The target is a bacterial DinB-like domain-containing protein, or possibly one domain of it.

Target sequence: MFSIDYLDRVHARTRRVVLLVPRDDVEWAPKDGWFTFGGLVRHLAGIERWMYGETVQGRPSRYPGHDASLAAGYDADGFDATLAYYDRLHAESRAIFAGLSAERLAARCETPAGAPITVGKWLRAMLEHEAHHRGQLYLMLALRGVPTPPLYGLTSEEVQSRSGGER

The starting binder is a 68-residue minibinder: GYAELFAEFEDEFEVYFEIAYALVIKYFGDDAKKIKEIFEEMAKMIYEEEFDSVDEAEEKMEEIIEKA

Backbone model:
Amino acid sequence: MFSIDYLDRVHARTRRVVLLVPRDDVEWAPKDGWFTFGGLVRHLAGIERWMYGETVQGRPSRYPGHDASLAAGYDADGFDATLAYYDRLHAESRAIFAGLSAERLAARCETPAGAPITVGKWLRAMLEHEAHHRGQLYLMLALRGVPTPPLYGLTSEEVQSRSGGER
Amino acid sequence: GYAELFAEFEDEFEVYFEIAYALVIKYFGDDAKKIKEIFEEMAKMIYEEEFDSVDEAEEKMEEIIEKA
Repeated sequence: MFSIDYLDRVHARTRRVVLLVPRDDVEWAPKDGWFTFGGLVRHLAGIERWMYGETVQGRPSRYPGHDASLAAGYDADGFDATLAYYDRLHAESRAIFAGLSAERLAARCETPAGAPITVGKWLRAMLEHEAHHRGQLYLMLALRGVPTPPLYGLTSEEVQSRSGGER
Repeated sequence: GYAELFAEFEDEFEVYFEIAYALVIKYFGDDAKKIKEIFEEMAKMIYEEEFDSVDEAEEKMEEIIEKA
């Protein structure tokens, strides 16, 4: 079930990974045609804000697509601009989602393809899709030799404190 | 196993994607093409199938690895 508390925990897990993006490699991709680090980070923020944020309010998606997630609103390339964009759009999205009543979460909106879905289920799909892309960020970081927590947004200490063993 | 480690996650999809990442890195960590192909195959399975348990999902991901 969707809640702001769950959104905040998912966002924190993703943001910890975003902060590991190498500052000198923001526009690196493993292969031509794949997202760069910066592109993927901007995609996460942009689709949250301009697709999910609009459609949960009963408006058409304004998400311009993957390629355009880089373009508008930047003064310059780079890690700091990308992170500022990510944080700004997430804050806007969070404010929209925090304003949703229980009644609105149970009501329907439309996907961009026109299919009906409850707002709560749509936002759950958003968070599931975020987990998918966080996995892609992990893979890209691993390919660049950047250490990541082996258990996925938890430190080794957090894993041990929540486990029944040392496996 | 992984199920105990992820008890705090509220959504099974988040758990499944975290397990998929772990397995792919464990077995293919230096092969960029294989990493991407196998992770996306697991993602497709996660989106398309239902699992009776986290352990079942992990077993099916391991089957994908064995065939890769």

The target's site is mostly helical, taking in residues from Tyr6 to Arg13, Arg124 to Leu143 and Val159 to Ser163. Its loops add Pro30, Lys31, Trp34, Tyr152 and Leu154. All structures and binding outcomes here are computed, not measured. Each design modifies the best one so far, called the reference, and substitutions always refer to the binder.

## Design 1

Q: Lys33 sits in helix 3 of the starting binder, whose placement is too uncertain to assign contacts. How does K33D rate?

A: Highly beneficial, by prediction, and it becomes the reference. Asp33 forms a salt bridge with target Lys31, so reversing the charge probably turns repulsion into attraction.

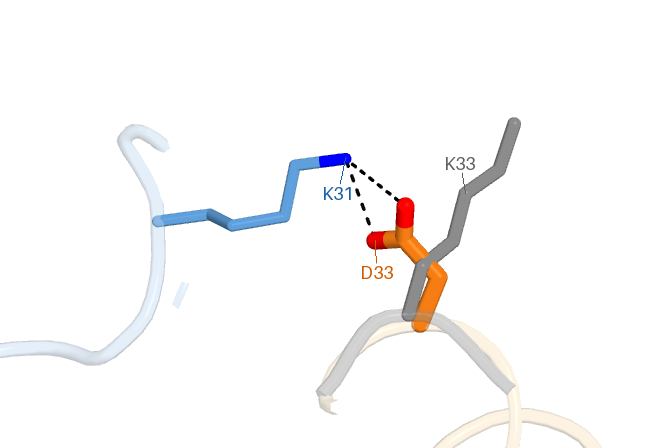
K33D beside target Lys31, with the old side chain gray, the new one orange and target residues blue. Throughout, dashed lines are the polar contacts of just the one model drawn; some don't hold up in repeat predictions, and the text doesn't count them.

## Design 2

Q: Ala32 in helix 3 touches target Leu143. Were the binder to carry A32L, how would it fare?

A: Likely far worse than the reference. No reliable binding arrangement emerges, perhaps because leucine's particular shape fits poorly here.

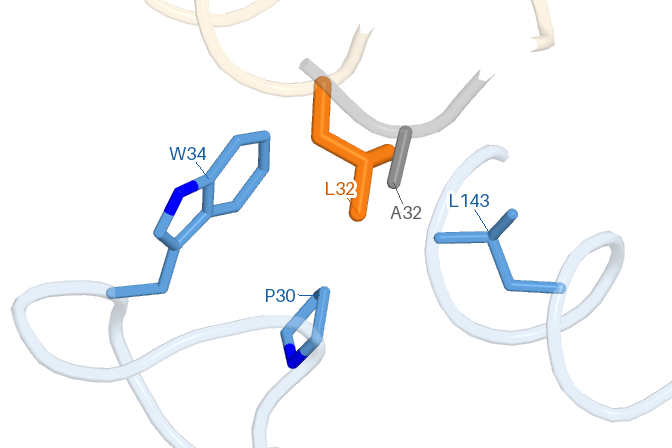
A32L with target Pro30, Trp34 and Leu143.

## Design 3

Q: Ile25 in helix 2 rests against target Leu139 and Ala142. Does I25Y weaken or strengthen binding?

A: It greatly weakens predicted binding, leaving the binder's position uncertain. A rigid ring with a polar tip may not suit this nonpolar patch.

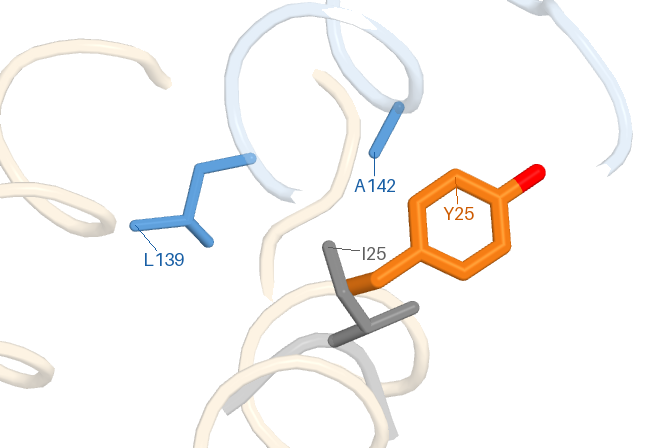
I25Y with target Leu139 and Ala142.

## Design 4

Q: Leu5 in helix 1 touches target Val159, while Glu58 in helix 4 has no lasting contact. True or false: L5R+E58D would outperform the reference.

A: False, it is predicted to fall far behind, with no dependable placement. Putting charge into a hydrophobic contact could be responsible, though neither substitution is tested alone.

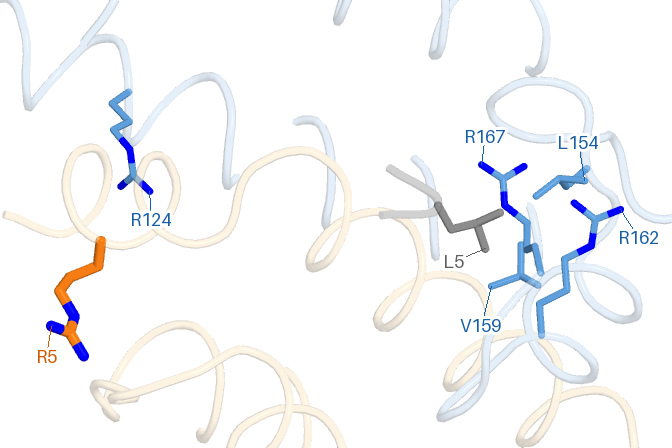
L5R laid onto the earlier pose, near target Leu154, Val159 and Arg162.

## Design 5

Q: In helix 3, Glu40 hydrogen-bonds to target His132 and Gln136, and Ala43 touches that histidine. Is binding better after E40F+A43T?

A: No, it is predicted to be much worse, and the complex becomes ill-defined. Lost hydrogen bonds, crowding or both may be the cause.

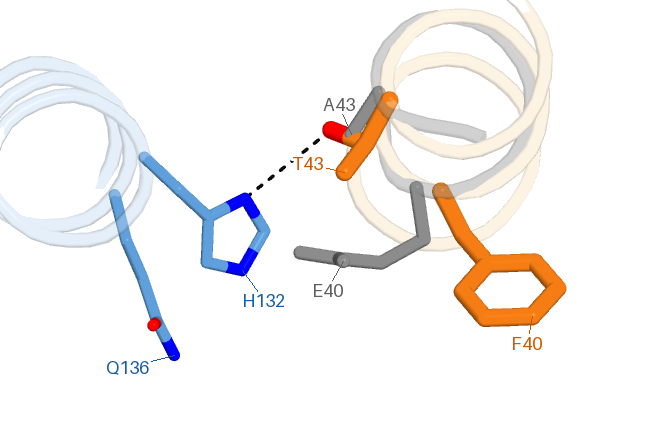
E40F+A43T with target His132 and Gln136.

## Design 6

Q: Glu40 bonds to target His132 and Gln136, while Tyr47, also in helix 3, contacts target Glu128 and hydrogen-bonds to His132. How does E40S+Y47I rate?

A: Very harmful, most likely. The binder finds no convincing position, plausibly because both hydrogen-bonding partners of target His132 are replaced.

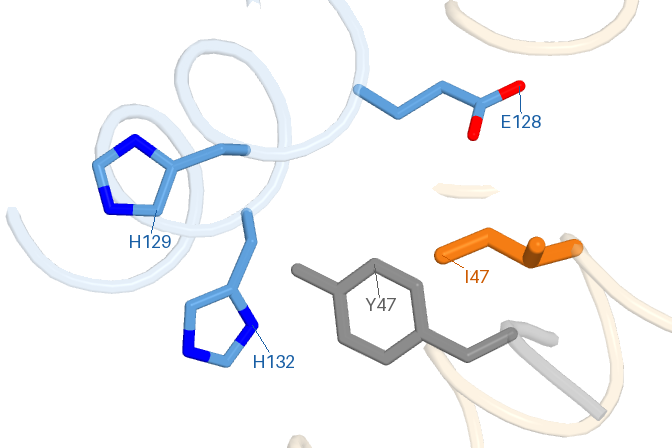
Y47I with target Glu128, His129 and His132.

## Design 7

Q: Lys36 in helix 3 lies against target Trp34. How would a binder carrying K36L fare?

A: Likely better, and it becomes the reference. Leu36 reaches target Pro30, Lys31, Trp34 and Leu139. This largely nonpolar cluster probably suits leucine better than a positive charge.

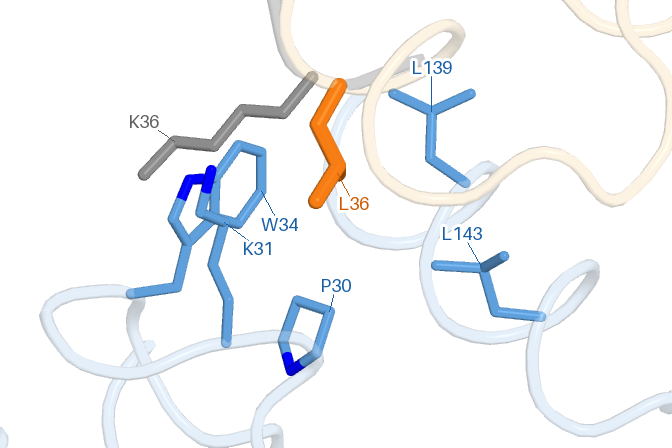
K36L with target Pro30, Lys31, Trp34 and Leu139.

## Design 8

Q: Loop residue Asp11 has no steady partner. Glu14 in helix 2 bonds to target Tyr6, Arg13 and Arg134, and Phe39 in helix 3 covers target His132, Gly135, Gln136 and Leu139. Does D11Y+E14S+F39L weaken or strengthen binding?

A: It sharply weakens modelled binding, and no clear complex forms. Losing salt bridges and aromatic packing could each contribute.

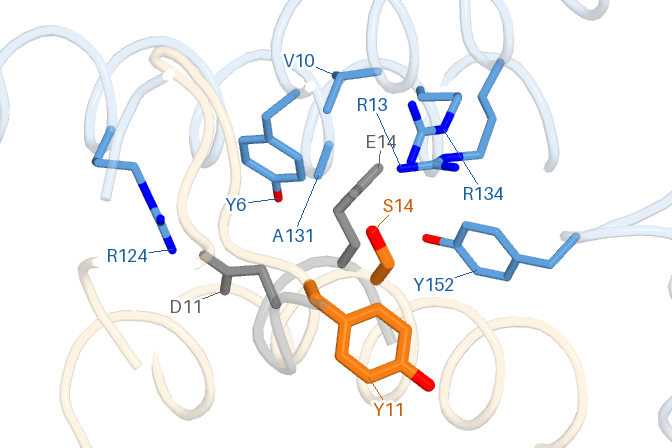
D11Y+E14S laid onto the earlier pose, near target Tyr6, Arg13, Arg124 and Arg134.

## Design 9

Q: Loop residue Phe9 touches target Tyr152, Phe13 in helix 2 meets target Tyr6, Leu127, Glu128 and Ala131, and Ala32 meets target Leu143. True or false: F9Y+F13I+A32I would outperform the reference.

A: False, a tie is predicted, so the reference stays. Tyr9 adds a hydrogen bond to the backbone of target Tyr152, possibly offsetting Ile13's reduced packing. Ile32 still touches target Leu143, suggesting that size alone does not explain A32L.

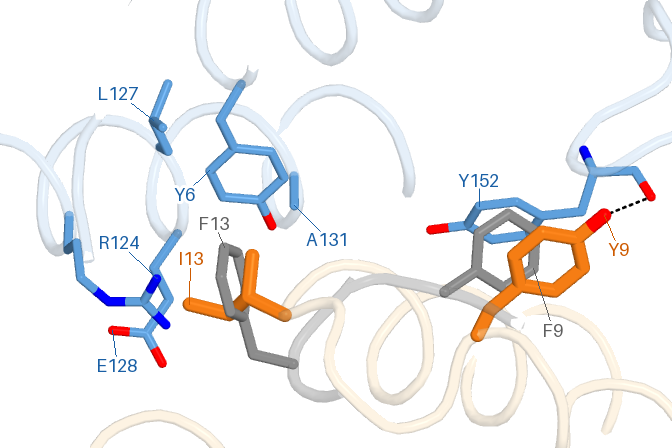
F9Y+F13I with target Tyr6, Glu128 and Tyr152.

## Design 10

Q: Tyr21 in helix 2 contacts target Tyr138, Leu139, Thr148 and Ser156, while Phe39 covers target His132, Gly135, Gln136 and Leu139. Is binding better after Y21V+F39Y?

A: Better, yes, by prediction, and both carry forward. Val21 nestles against target Gly135, Tyr138 and Leu139. Tyr39 keeps the ring's contacts and hydrogen-bonds to the backbone of target His132. Either change could supply the gain.

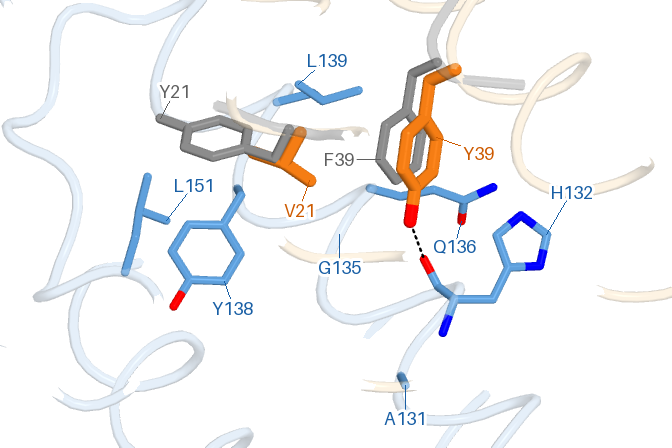
Y21V+F39Y with target His132, Gly135, Tyr138 and Leu139.

## Design 11

Q: Val21 now touches target Gly135, Tyr138 and Leu139. How does V21A rate?

A: Neutral, most likely, and it is not kept. Ala21 retains only target Tyr138, but new contacts, including a salt bridge from binder Glu12 to target Arg13, may compensate.

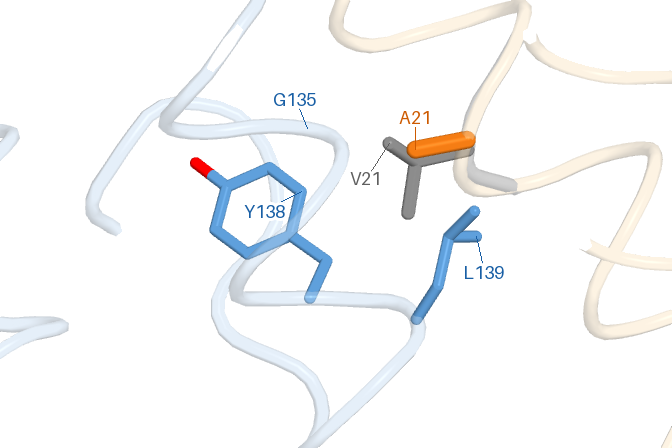
V21A with target Gly135, Tyr138 and Leu139.

## Design 12

Q: Tyr2 in helix 1 has no regular contact, Phe9 touches target Arg13 and Tyr152, and Glu40 engages target Trp34, His132 and Gln136. How would Y2W+F9Q+E40H fare?

A: Likely far worse than the reference. The binder shifts and Trp2 meets target Glu128, but Gln9 and His40 lack steady partners. The losses probably outweigh that new contact.

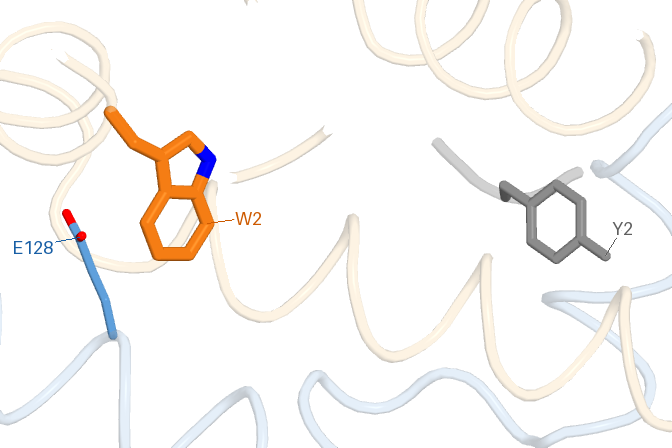
Y2W near target Glu128, with the old binder laid onto the new pose.

## Design 13

Q: Val24 in helix 2 leans on target Leu139. Does V24T weaken or strengthen binding?

A: Neither; predicted binding is steady, and valine stays. Thr24 only grazes target Leu139, suggesting that this contact matters little.

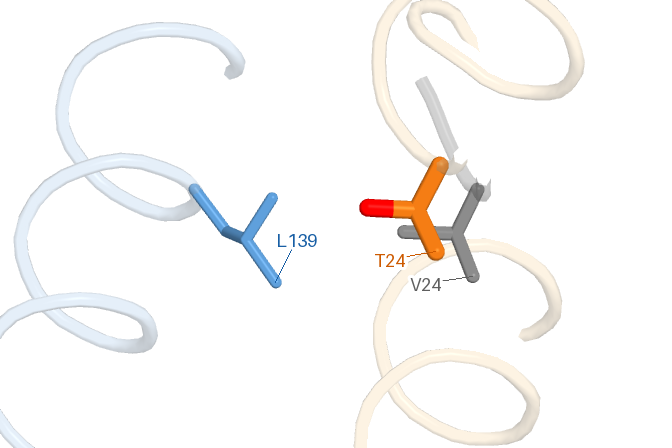
V24T with target Leu139.

## Design 14

Q: Tyr47 lies against target Glu128 and hydrogen-bonds to target His132. True or false: Y47K would outperform the reference.

A: False, it is expected to underperform badly. Lys47 holds no lasting contact and the binder moves. Flexible lysine apparently cannot replace the ring's packing and hydrogen bond.

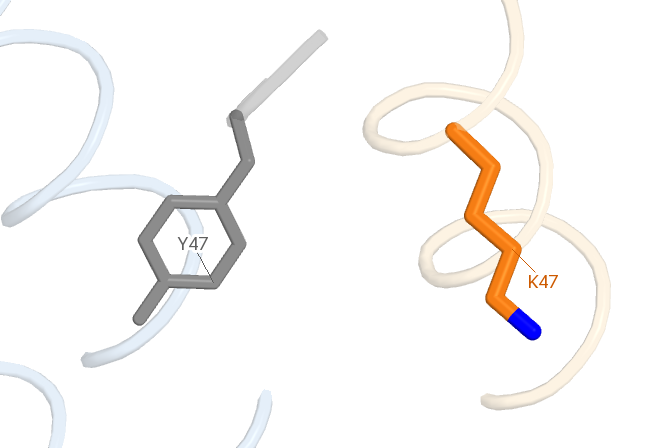
Y47K, with the old binder laid onto the new pose.

## Design 15

Q: Ile25 touches target Leu139 and Ala142. Is binding better after I25M?

A: Not better; the prediction is about unchanged, so isoleucine stays. Met25 keeps both contacts, presumably because its pliable nonpolar chain fits where tyrosine does not.

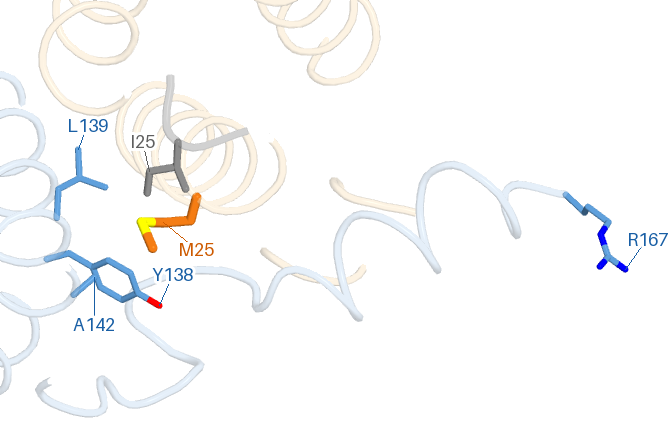
I25M with target Leu139 and Ala142.

## Design 16

Q: Phe9 touches target Arg13 and Tyr152. Glu18 in helix 2 forms a salt bridge with target Arg134 and contacts target Tyr138 and Tyr152. How does F9Y+E18P rate?

A: Neutral, most likely, and the reference stands. Pro18 keeps only target Tyr152, while Tyr9 hydrogen-bonds to that residue's backbone, perhaps balancing the lost salt bridge.

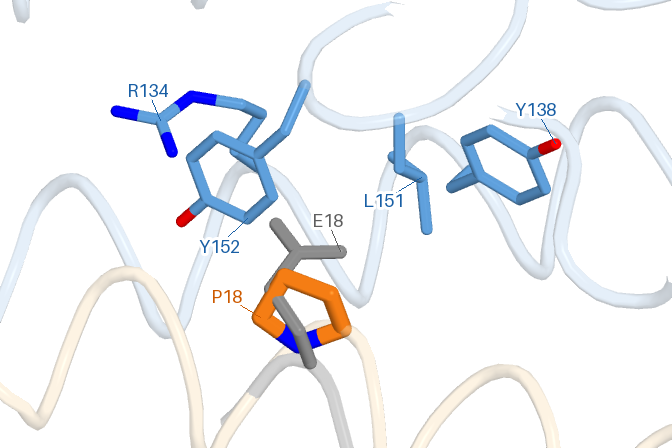
E18P with target Arg134, Tyr138 and Tyr152.

## Design 17

Q: Loop residues Gly1 and Gly29 have no steady partners, while Glu18 engages target Arg134, Tyr138 and Tyr152. How would G1S+E18P+G29K fare?

A: Likely better, and all three are kept. Ser1 and Lys29 make no lasting contact, Pro18 merely brushes target Tyr152, and binder Glu14 gains a backbone hydrogen bond with that tyrosine. These contacts do not clearly explain the gain.

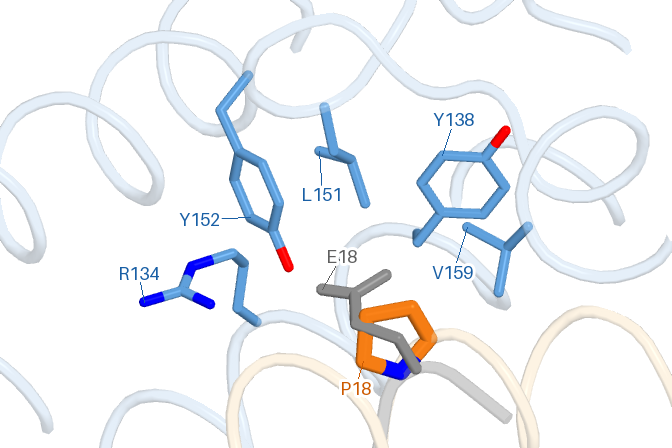
E18P with target Arg134, Tyr138, Tyr152 and Val159.

## Design 18

Q: Phe9 touches target Arg13 and Tyr152, Phe17 in helix 2 meets target Ala131 and His132, and Tyr39 covers target His132, Gly135, Gln136 and Leu139. Does F9M+F17Y+Y39M weaken or strengthen binding?

A: It greatly weakens computed binding, leaving no trustworthy placement. Removing two rings or adding a hydroxyl at position 17 may spoil the packing, but these effects cannot be separated.

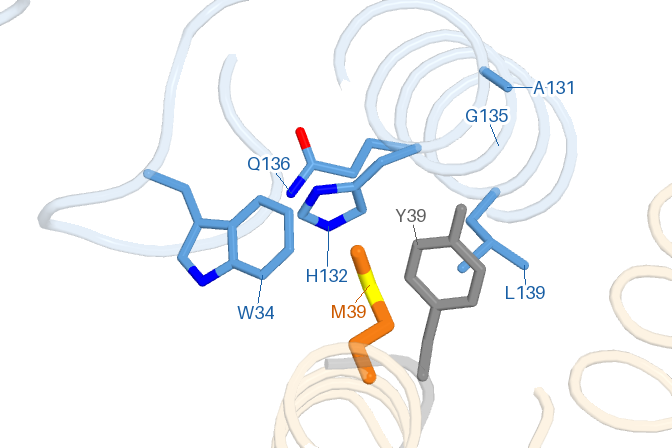
Y39M laid onto the earlier pose, near target His132, Gly135, Gln136 and Leu139.

## The overall best

Design 17 carries G1S+E18P+Y21V+G29K+K33D+K36L+F39Y. It has a confidently modelled interface and is predicted to bind far better than the start.

Its sequence: SYAELFAEFEDEFEVYFPIAVALVIKYFKDDADKILEIYEEMAKMIYEEEFDSVDEAEEKMEEIIEKA

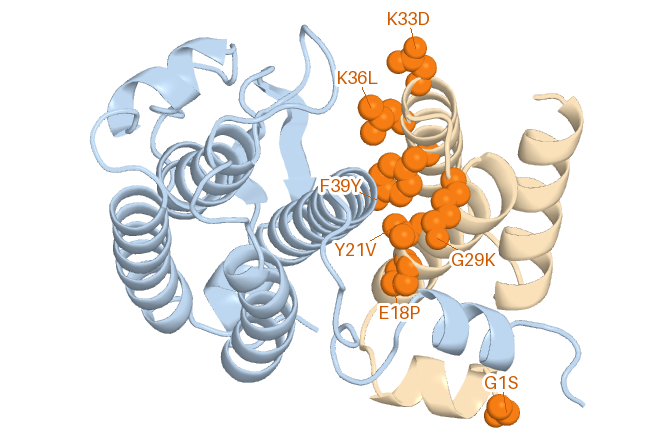
The final complex, with the target pale blue, the binder pale orange and side chains that differ from the start as orange spheres.

## What this target wants

The predictions favor aromatic and hydrogen-bonding side chains along the target helix bearing His132. Binder Phe13, Phe17, Tyr39 and Tyr47 lie against it, with Tyr39, Glu40 and Tyr47 supplying hydrogen bonds and small Ala43 alongside. Of these, only Tyr47 is shown to matter by a lone substitution.

Nonpolar side chains are favored near target Trp34, Leu139 and Leu143: leucine at binder position 36, isoleucine or methionine at 25, and valine or alanine at 21. Acids suit the target's positive charges, most clearly binder Asp33 opposite Lys31. Binder Glu10, Asp11 and Glu14 likewise pair with target arginines, beside binder Phe9 on target Tyr152.

The predictions argue against lysine at binder positions 33, 36 and 47, leucine at 32 and tyrosine at 25. Designs that replace Leu5, Glu14 or Glu40, or remove the ring at 9 or 39, also fare poorly, though always with other substitutions present.